Mutating a Minibinder Against an Anaeromyxobacter PilZ Domain Protein

The surface covered by the binder combined the edge of a β-strand, the side of a helix and an extended loop. It belonged to a PilZ domain-containing protein from Anaeromyxobacter, and the binder was a 65-residue miniprotein built from helices and two strands.

Target sequence: MLYGRRGAGGLHSVSVNVEPGQYLAGWRPEAGQLFVPALSDSRVGDRVAVRIGIYGQAIRATLYGKVAMVRRMGRPALPPGVDLALDRASLPAAGFLATAARGEPVSFQERAPRFPCDLPLRVEHGGGAFDTSALNVSDGGCAVRWPGQLPLVGDLVLLRLGRGVFAPAARAVVCWNQPGGAVERTAGLRLVLEGRAGRAWRGVVAGVARAGRRPA

Starting binder sequence: MVLVLEFDKKLIKTSSRNREQFERVLRSAFRRQFGDSSDPEDFVRRMNDLVDKSSSPFIKVFIFL

Folding the sequences together gives this model.
């Protein structure tokens, strides 16, 4: 590639493929840095976008960061290029590419564990209410069965953590919906966890976790 | 925050290792978005169909972090 593509906002853009060993030698996760064998004509502090892939592998990602150091002259096995101080948002993708470079499976079994469950809940939405259940819960959210017309992303709901008028209630925002097959339409809810509602939800999640279910 | 991964379609079509990599990412991304009890297989099938039918050399996968 003779010339990198410039992105919106003045980013210097380039595409590169590297050998697995070259990627791993330049990947310093503890410092949030990656060496890229390109952009040797750049300056420290330049903001860049790098579309990077591993030879022989289908996976690629665009990583964003700032040039931290420029190597204008190469050595054996260490070509000209730059060390990038990667944006925090780019670190997961850089890590996935490192996993791929090691020949290891790439997947998203991440933190914020979701605990499978069949937790009875009541949802109030659009002036109506219905009983349902959560399919899973996490520290900040849950996935619930939605028997009627699916909510829109961004809708506000009131989620009662159990049956009856005494059940604690939490405000929640619909983050996604899933048209199901014949039987299960679902929606993902992010809860507003303040005060009594927050304490109640943490208790629910802890209880589900202790019931012997582990995050899948 | 949205993570975007891209996959080279030619390598997916010609390498079972790369097809497995692609499908594993799809399944885990689906389950992250829709929960561990969800069934990703219809989504995986549709994405494989897109690999076979689309003219673009790459397939993008968007993942909520």
């Amino acid at each position: 590639m003779l010339y990198g593509r410039r992105g919106a906002g003045g980013l210097h853009s380039v595409s590169v493929n590297v050998e697995p060993g070259q990627y791993l030698a330049g990947w310093r996760p503890e410092a949030g840095q990656l060496f890229v064998p390109a952009l040797s004509d750049s300056r420290v502090g330049d903001r860049v976008a790098v579309r990077i892939g591993i030879y022989g592998q289908a996976i690629r990602a665009t990583l964003y960061g700032k040039v931290a150091m420029v190597r204008r002259m190469g050595r054996p096995a260490l070509p000209p290029g730059v060390d990038l101080a990667l944006d925090r948002a780019s670190l997961p993708a850089a890590g996935f590419l490192a996993t791929a470079a090691r020949g290891e499976p790439v997947s998203f079994q991440e933190r914020a564990p979701r605990f499978p469950c069949d937790l009875p809940l009541r949802v109030e939405h659009g002036g109506g209410a219905f009983d349902t259940s959560a399919l899973n819960v996490s520290d900040g959210g849950c996935a619930v069965r939605w028997p009627g017309q699916l909510p829109l992303v961004g809708d506000l709901v009131l989620l009662r953590l159990g049956r009856g008028v005494f059940a604690p209630a939490a405000r929640a925002v619909v983050c996604w919906n899933q048209p199901g097959g014949a039987v299960e339409r679902t929606a993902g809810l992010r809860l507003v966890l303040e005060g009594r509602a927050g304490r109640a939800w943490r208790g629910v999640v802890a209880g589900v976790a202790r019931a012997g279910r582990r995050p899948a | 925050m949205v993570l975007v991964l891209e996959f080279d379609k030619k390598l997916i079509k010609t390498s079972s290792r790369n097809r497995e990599q692609f499908e594993r990412v799809l399944r885990s991304a689906f389950r992250r978005q829709f929960g561990d009890s969800s069934d990703p297989e219809d989504f995986v099938r549709r994405m494989n169909d897109l690999v076979d039918k689309s003219s673009s050399p790459f397939i993008k996968v968007f993942i909520f972090l």

Nothing was measured in a laboratory: every structure was predicted, and every effect was judged by computation from the modelled interface. All mutations were made in the binder. Each mutant was built from the running best, initially the starting design, and compared with it.

1. Val25→Leu enlarged a residue in the binder's second helix that packed against the target's Val106 and Phe108. The mutant ranked lower than the starting design and was set aside. Leu25 touched only Val106, and although the binder's Phe64 reached the target's Val153, its Gln21 no longer rested on the target's Ile59. Leucine's longer reach may have disturbed the packing one helical turn away.

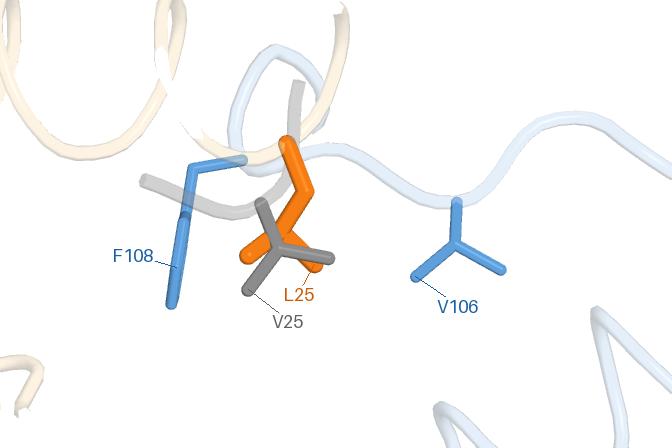
Val25→Leu beside the target's Val106 and Phe108, with the old side chain in gray, the new one in orange and target residues in blue. In every panel, a dashed line is a polar contact in that particular model; some don't hold up in repeat predictions, and the text doesn't count them.

2. Arg17→Trp, Gln21→Leu and Gln33→Phe replaced three polar residues of the second helix. Arg17 had grazed the target's Gly103, and Gln33 had no consistent partner. Gln21 had hydrogen-bonded to the target's Gln57 and to the backbone of Ile59, on which it also packed. The calculation strongly disfavored this mutant and gave no reliable binding pose. Leucine's side chain cannot form hydrogen bonds, which made position 21 a plausible cause, though it was not tested alone.

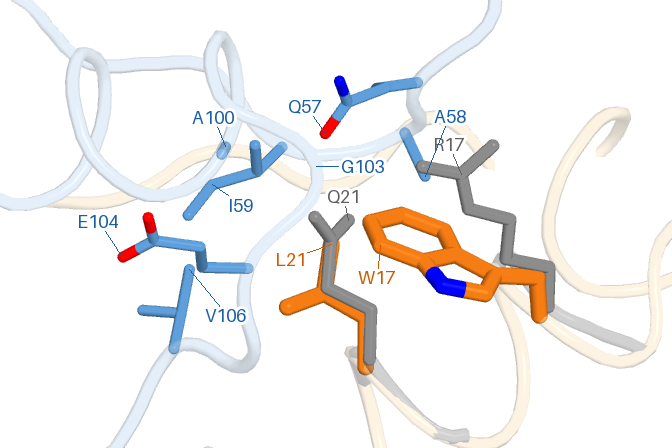
Gln21→Leu and Arg17→Trp, laid onto the earlier pose, near the target's Gln57, Ile59 and Gly103.

3. Phe34→Tyr added a hydroxyl to a ring at the end of the second helix that lay against the target's Trp176. This mutant was predicted to bind better and became the running best. Tyr34 kept the Trp176 contact while packing on and hydrogen-bonding to the target's Gln178, and the binder's Phe64 met the target's Cys175. Tyrosine probably suited a site where aromatic and polar groups lay side by side.

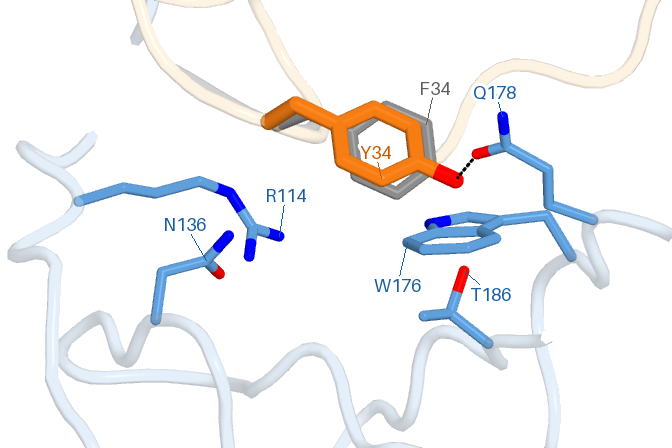
Phe34→Tyr, with the old binder laid onto the new pose, near the target's Asn136, Trp176 and Gln178.

4. Val25→Leu was made again, now alongside Tyr34, with the valine still touching the target's Val106 and Phe108. It underperformed the running best in silico by a wide margin. This time leucine kept both partners, and the binder's Arg32 and Leu65 also met Phe108. However, the binder's Gln21 gained a contact with Val106 while losing its packing and hydrogen bond to the target's Ile59. Both Leu25 mutants had loosened Gln21 from Ile59, suggesting that this mattered more than contact with Phe108.

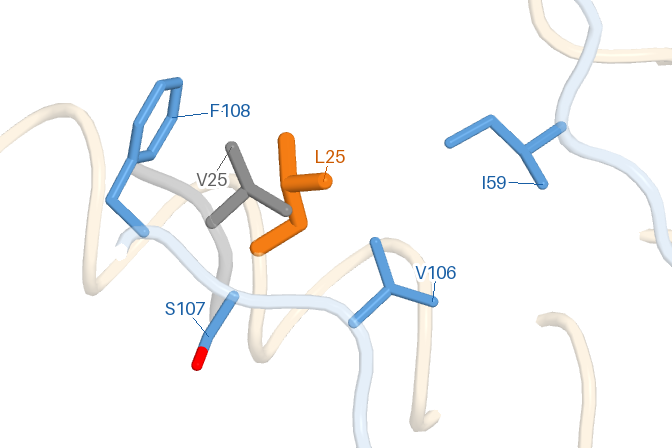
Val25→Leu among the target's Ile59, Val106, Ser107 and Phe108.

5. Arg32→Tyr in the second helix was combined with Ile63→Val and Phe64→His in the second strand. Arg32 had hydrogen-bonded to the target's Gln109 backbone and, through its own backbone, to Arg114, and it lay against the like-charged Arg111. Ile63 had touched the target's Phe108, and Phe64 its Cys175 and Arg190. The mutant ranked higher, and all three mutations were carried forward. Tyr32 packed on Phe108 and Arg111, Val63 stayed on Phe108, and His64 met the target's Trp176 while its backbone bonded to Arg111. Phe108 also gained the binder's Leu5 and lost its Val25. Replacing a repelling charge with a ring may have helped, but the three contributions could not be separated.

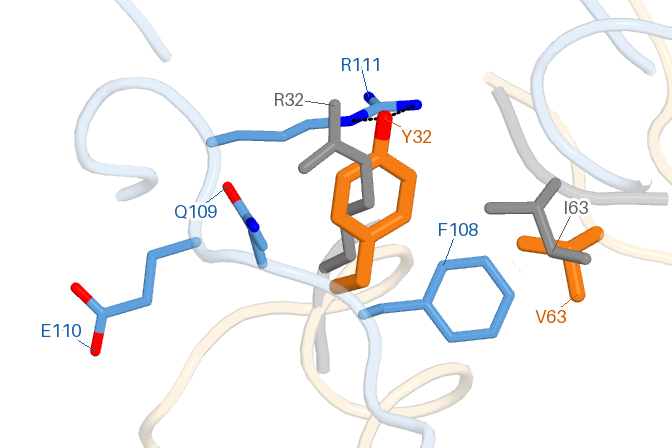
Arg32→Tyr and Ile63→Val beside the target's Phe108, Gln109 and Arg111.

6. Asn18→Gln lengthened a second-helix side chain that hydrogen-bonded to the backbone of the target's Gly56 and Ala58 and packed on Gln57 and Ala58. A weaker binder was expected. Gln18 preserved all these contacts, but three polar links disappeared elsewhere: from the binder's Glu6, Asp8 and Gln21 to the target's Thr62, Arg60 and Gln57, respectively. The extra methylene may have nudged the binder out of position, at a cost that new packing on the target's Phe96 and Val106 did not repay.

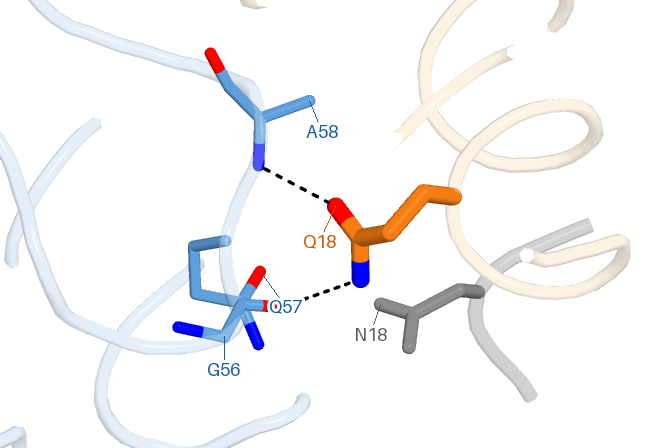
Asn18→Gln next to the target's Gly56, Gln57 and Ala58.

7. Phe62→Lys put a charge at a second-strand position that had no lasting contact with the target. The mutant ranked about level with the running best, which was retained. Lys62 found no partner either, which probably explained why so different a side chain mattered so little.

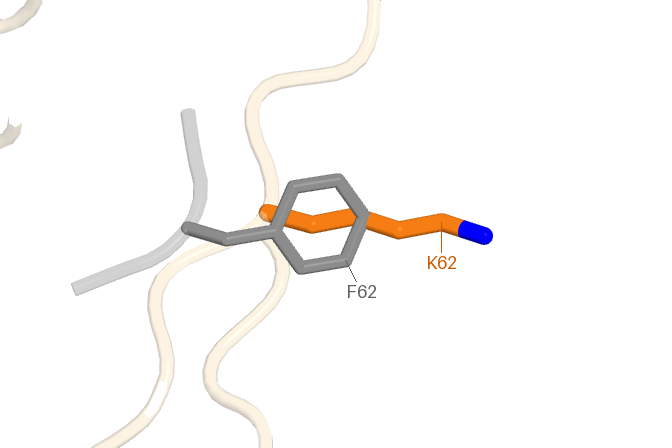
Phe62→Lys, with no target residue close enough to be drawn.

8. Ala29→Tyr placed a large ring where a methyl group of the second helix had rested on the target's Phe108. The mutant was predicted to bind much worse. Tyr29 still touched Phe108, as the binder's Val25 now did, but its Leu3 lost that contact and its Gln21 lost the bond to the target's Ile59 backbone. The space beside Phe108 seemed too tight for anything much larger than alanine.

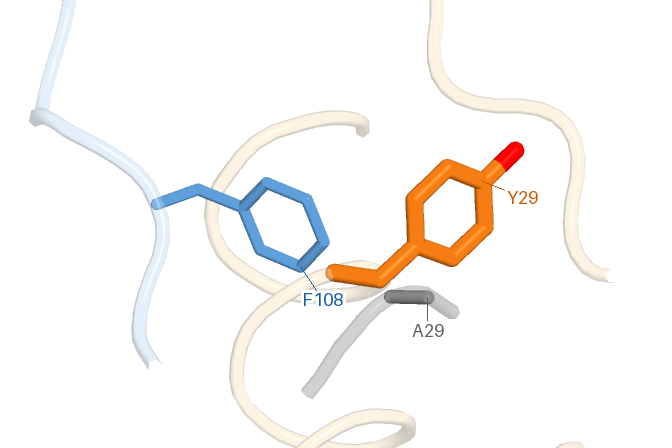
Ala29→Tyr against the target's Phe108.

9. Leu5→Phe, Ile12→Thr and Tyr32→Gln were introduced together. Leu5, in the first strand, had packed among the target's Ile59, Ala93 and Phe108. Ile12, in the first helix, had brushed the target's Ala58, and Tyr32 had lain on its Phe108 and Arg111. The combination ranked far lower, with no dependable pose. Crowding at position 5 and the loss of the ring at 32 were both possible explanations.

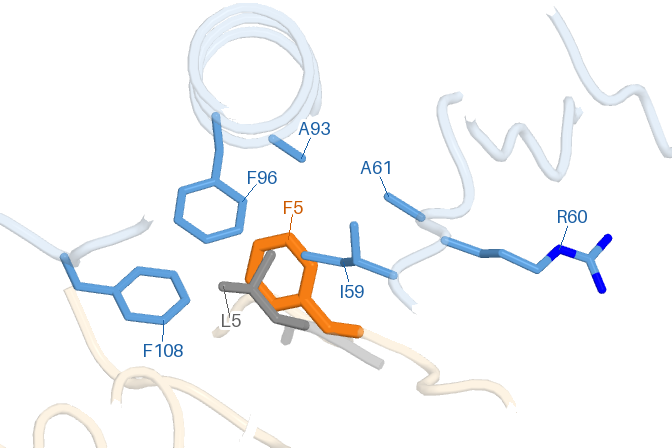
Leu5→Phe among the target's Ile59, Ala93, Phe96 and Phe108.

10. Leu3→Phe, Ile12→Phe and Tyr34→Ile added two rings and removed one. Leu3, in the first strand, had nestled against the target's Pro92, Ala93, Phe96 and Phe108, while Ile12 only skimmed Ala58. In the running best, Tyr34 bonded through its backbone to the target's Asn136. The mutant underperformed badly in silico and could not be placed on the target with confidence. Phenylalanine may have overfilled the site occupied by Leu3, although the other mutations could also have been responsible.

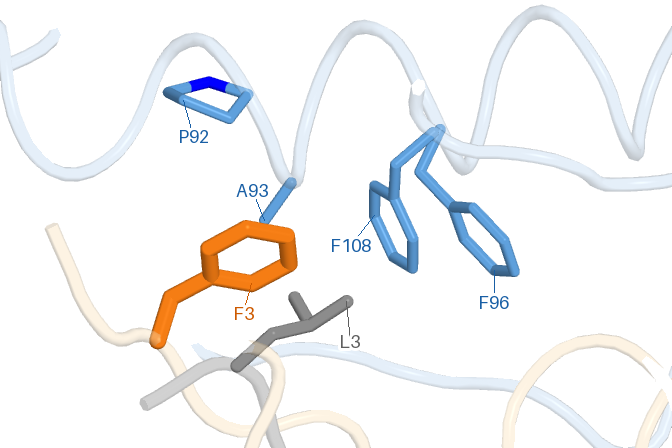
Leu3→Phe beside the target's Pro92, Ala93, Phe96 and Phe108.

11. Glu6→Gln, Arg24→Ala and Ser37→Ala removed two charges and a hydroxyl. Glu6, in the first strand, had formed a salt bridge with the target's Arg51 and a hydrogen bond with Thr62, and it packed on and paired backbones with Arg60. Arg24, in the second helix, had lain on the target's Pro105 and Ser107, and the loop residue Ser37 had grazed its Pro116. This was expected to be a much weaker binder. Gln6 kept everything except the salt bridge, Ala24 lost both partners, and Ala37 packed on Pro116. The binder's Leu5, Leu11 and Gln21 each lost a contact too. The missing charge at 6 and the shortened side chain at 24 were the likeliest causes.

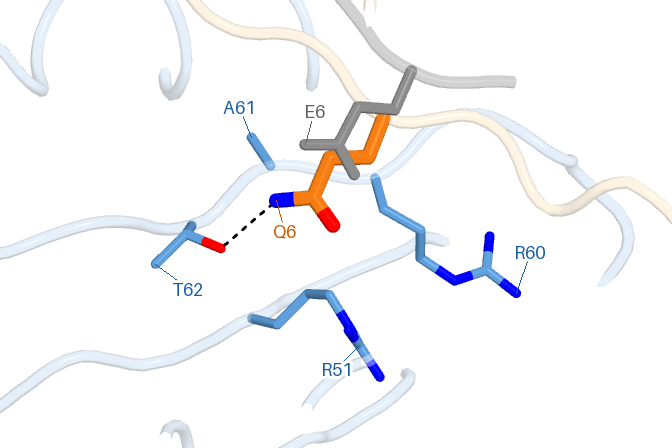
Glu6→Gln near the target's Arg51, Arg60 and Thr62.

12. Glu6→Lys, made alone, reversed the charge of the residue that engaged the target's Arg51, Arg60 and Thr62. It was heavily disfavored by the calculation. Lys6 retained only the backbone pairing with Arg60. The binder's Phe58 came away from both arginines, and its Gln21 lost the bond to the target's Ile59 backbone. Together with the glutamine mutant, this suggested that the two arginines called for a negative partner.

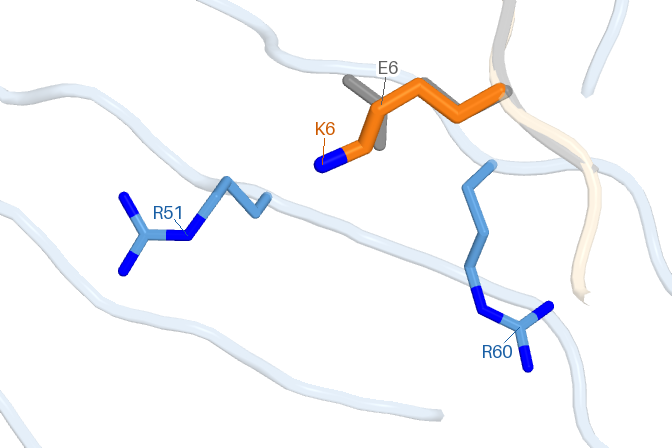
Glu6→Lys, with the old binder laid onto the new pose, facing the target's Arg51 and Arg60.

13. Tyr32→Ala, Asp36→Ile and Phe58→Leu were combined. Tyr32 had covered the target's Phe108 and Arg111, Asp36 sat in a loop without a steady partner, and Phe58, in the second strand, had lain on the target's Arg51 and Arg60. The mutant ranked lower, and its pose shifted. Ala32 kept only Phe108, Leu58 kept only Arg51, and Ile36 met the target's Glu110. The binder made new contacts at the target's Arg114 and Pro116, but its His64 lost the backbone bond to Arg111. Each lost ring had touched an arginine, so flat aromatic faces may have suited these side chains, though the shift blurred any attribution.

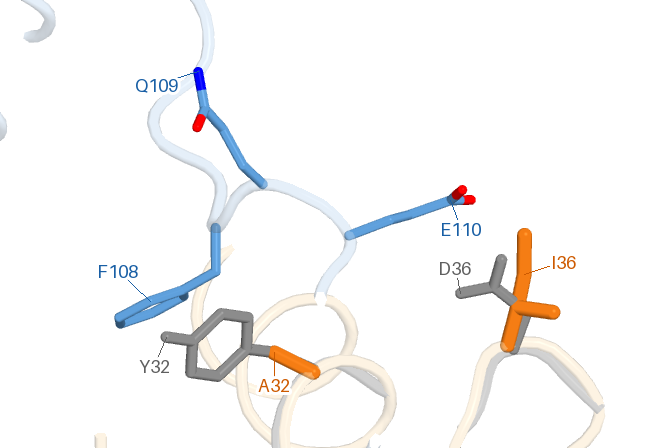
Tyr32→Ala and Asp36→Ile, with the old binder laid onto the new pose, near the target's Phe108, Gln109 and Glu110.

14. Glu6→Leu, Gln21→Met and Gln33→Arg altered three polar positions. Glu6 had engaged the target's Arg51, Arg60 and Thr62, and Gln21 its Gln57 and Ile59. Gln33 by then packed on the target's Trp176 and bonded through its backbone to Arg114. Predicted binding was far worse, and no credible pose emerged. Losing the salt bridge and the Gln21 amide together probably weakened the hold on the target's strand, and Arg33 may have added repulsion near Arg114.

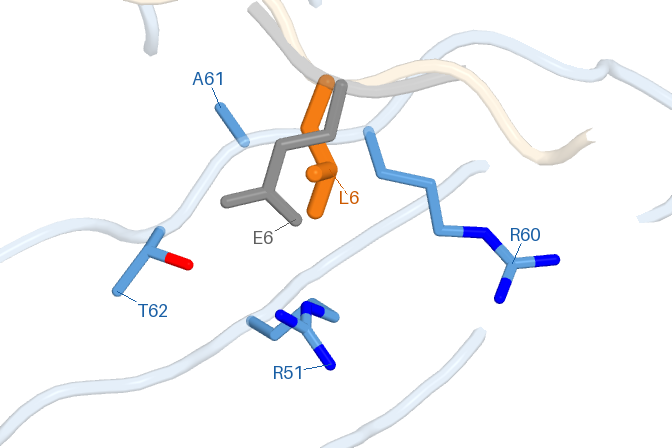
Glu6→Leu, laid onto the earlier pose, near the target's Arg51, Arg60 and Thr62.

15. Phe7→Lys, Ala29→Val and Tyr32→Arg changed one residue in the first strand and two in the second helix. Phe7 had packed on the target's Ala58 and Ile59, Ala29 on its Phe108, and Tyr32 on Phe108 and Arg111. The mutant fell far below the running best in the ranking, and its position on the target was uncertain. Each mutation carried a possible cost: a charge against nonpolar residues at 7, added bulk at 29, and a return of like charge near Arg111 at 32.

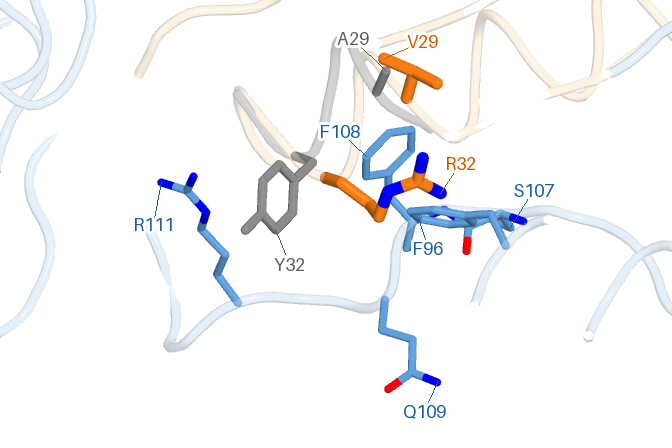
Tyr32→Arg and Ala29→Val, laid onto the earlier pose, beside the target's Phe108 and Arg111.

16. Phe7→Leu exchanged the ring on the target's Ala58 and Ile59 for a smaller nonpolar side chain. The calculation disfavored it sharply and again produced no trustworthy pose. With leucine and lysine both unsuccessful here, the size or flat shape of phenylalanine appeared important, whether for covering the target or for supporting the binder's own fold.

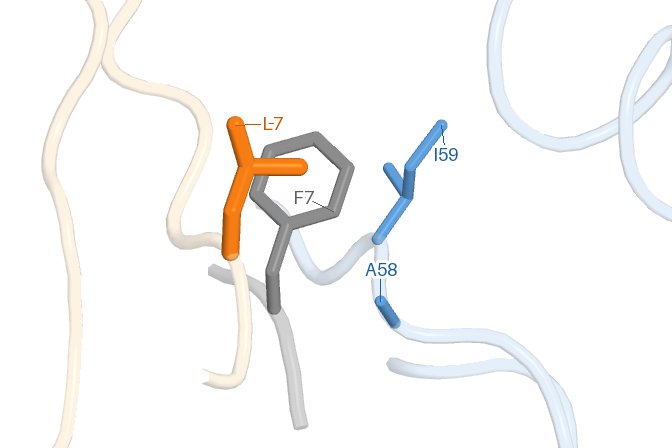
Phe7→Leu next to the target's Ala58 and Ile59.

17. Ser37→Asp and Asn48→Leu accompanied His64→Phe, which restored the starting residue. Ser37 had just reached the target's Pro116, and Asn48, in the third helix, had no regular partner. His64 had packed on the target's Trp176 and bonded through its backbone to Arg111. A far weaker binder was predicted. Asp37 and Leu48 made no steady contacts, Phe64 merely brushed the target's Arg190, and the binder's Gln21 lost its bond to the target's Ile59 backbone. The result was consistent with a useful role for His64 but did not isolate it.

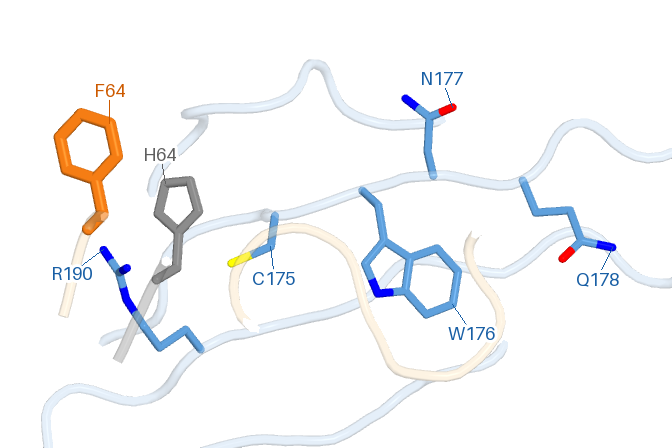
His64→Phe near the target's Cys175, Trp176 and Arg190.

18. Gln21→Ala, Arg46→Glu and Phe58→Tyr were made together. Gln21 had bonded to the target's Gln57 and Ile59, Arg46 in the third helix had grazed its Ala182, and Phe58 had rested on its Arg51 and Arg60. The mutant greatly underperformed in silico, leaving no convincing pose. All three mutants lacking Gln21 had behaved this way, which pointed to its amide, although each carried other mutations.

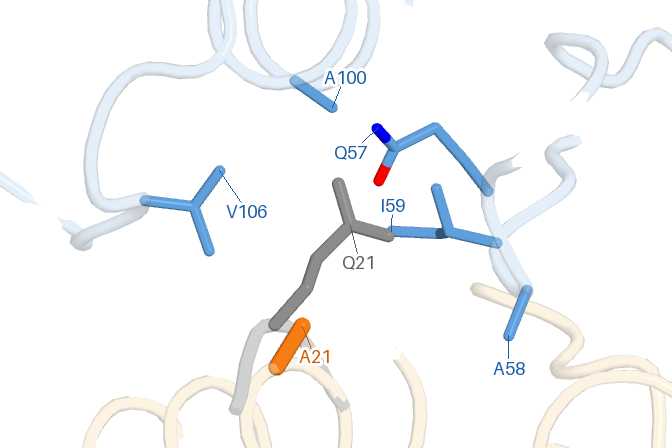
Gln21→Ala near the target's Gln57, Ala58 and Ile59.

The best design overall was mutant 5, which carried Arg32→Tyr, Phe34→Tyr, Ile63→Val and Phe64→His. It ranked far higher than the starting design, and its interface was predicted with confidence.

Final binder sequence: MVLVLEFDKKLIKTSSRNREQFERVLRSAFRYQYGDSSDPEDFVRRMNDLVDKSSSPFIKVFVHL

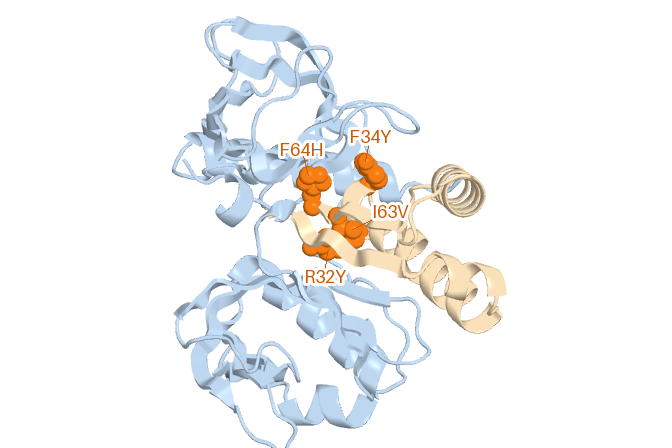
The whole final complex, with the target in pale blue, the binder in pale orange and the side chains that differ from the start as orange spheres.

Along the target's strand edge and the loop leading into it, the predictions favored backbone pairing from binder positions 6 and 8, with acidic side chains facing the target's Arg51 and Arg60. They favored phenylalanine at 7, a short asparagine at 18 and, on less direct evidence, glutamine at 21. The hydrogen bond from Gln21 to the target's Ile59 backbone was missing in several of the lowest-ranked mutants, even when the mutations lay elsewhere.

Around the target's Phe108 and the neighboring helix, the predictions favored nonpolar side chains of modest size: valine at binder position 25, alanine at 29 and, more tentatively, leucines at 3 and 5. Toward the target's Trp176, tyrosine was preferred to phenylalanine at 34, although its bond to Gln178 did not persist in the final model. Tyr32 and His64 near the target's Arg111, Phe58 on its Arg51 and Arg60, and Arg24 on its Pro105 were supported only by combined mutations. Position 62 tolerated lysine. The calculations argued against adding bulk at 18, 25 or 29, removing the ring at 7, or presenting a positive charge to the target's arginines.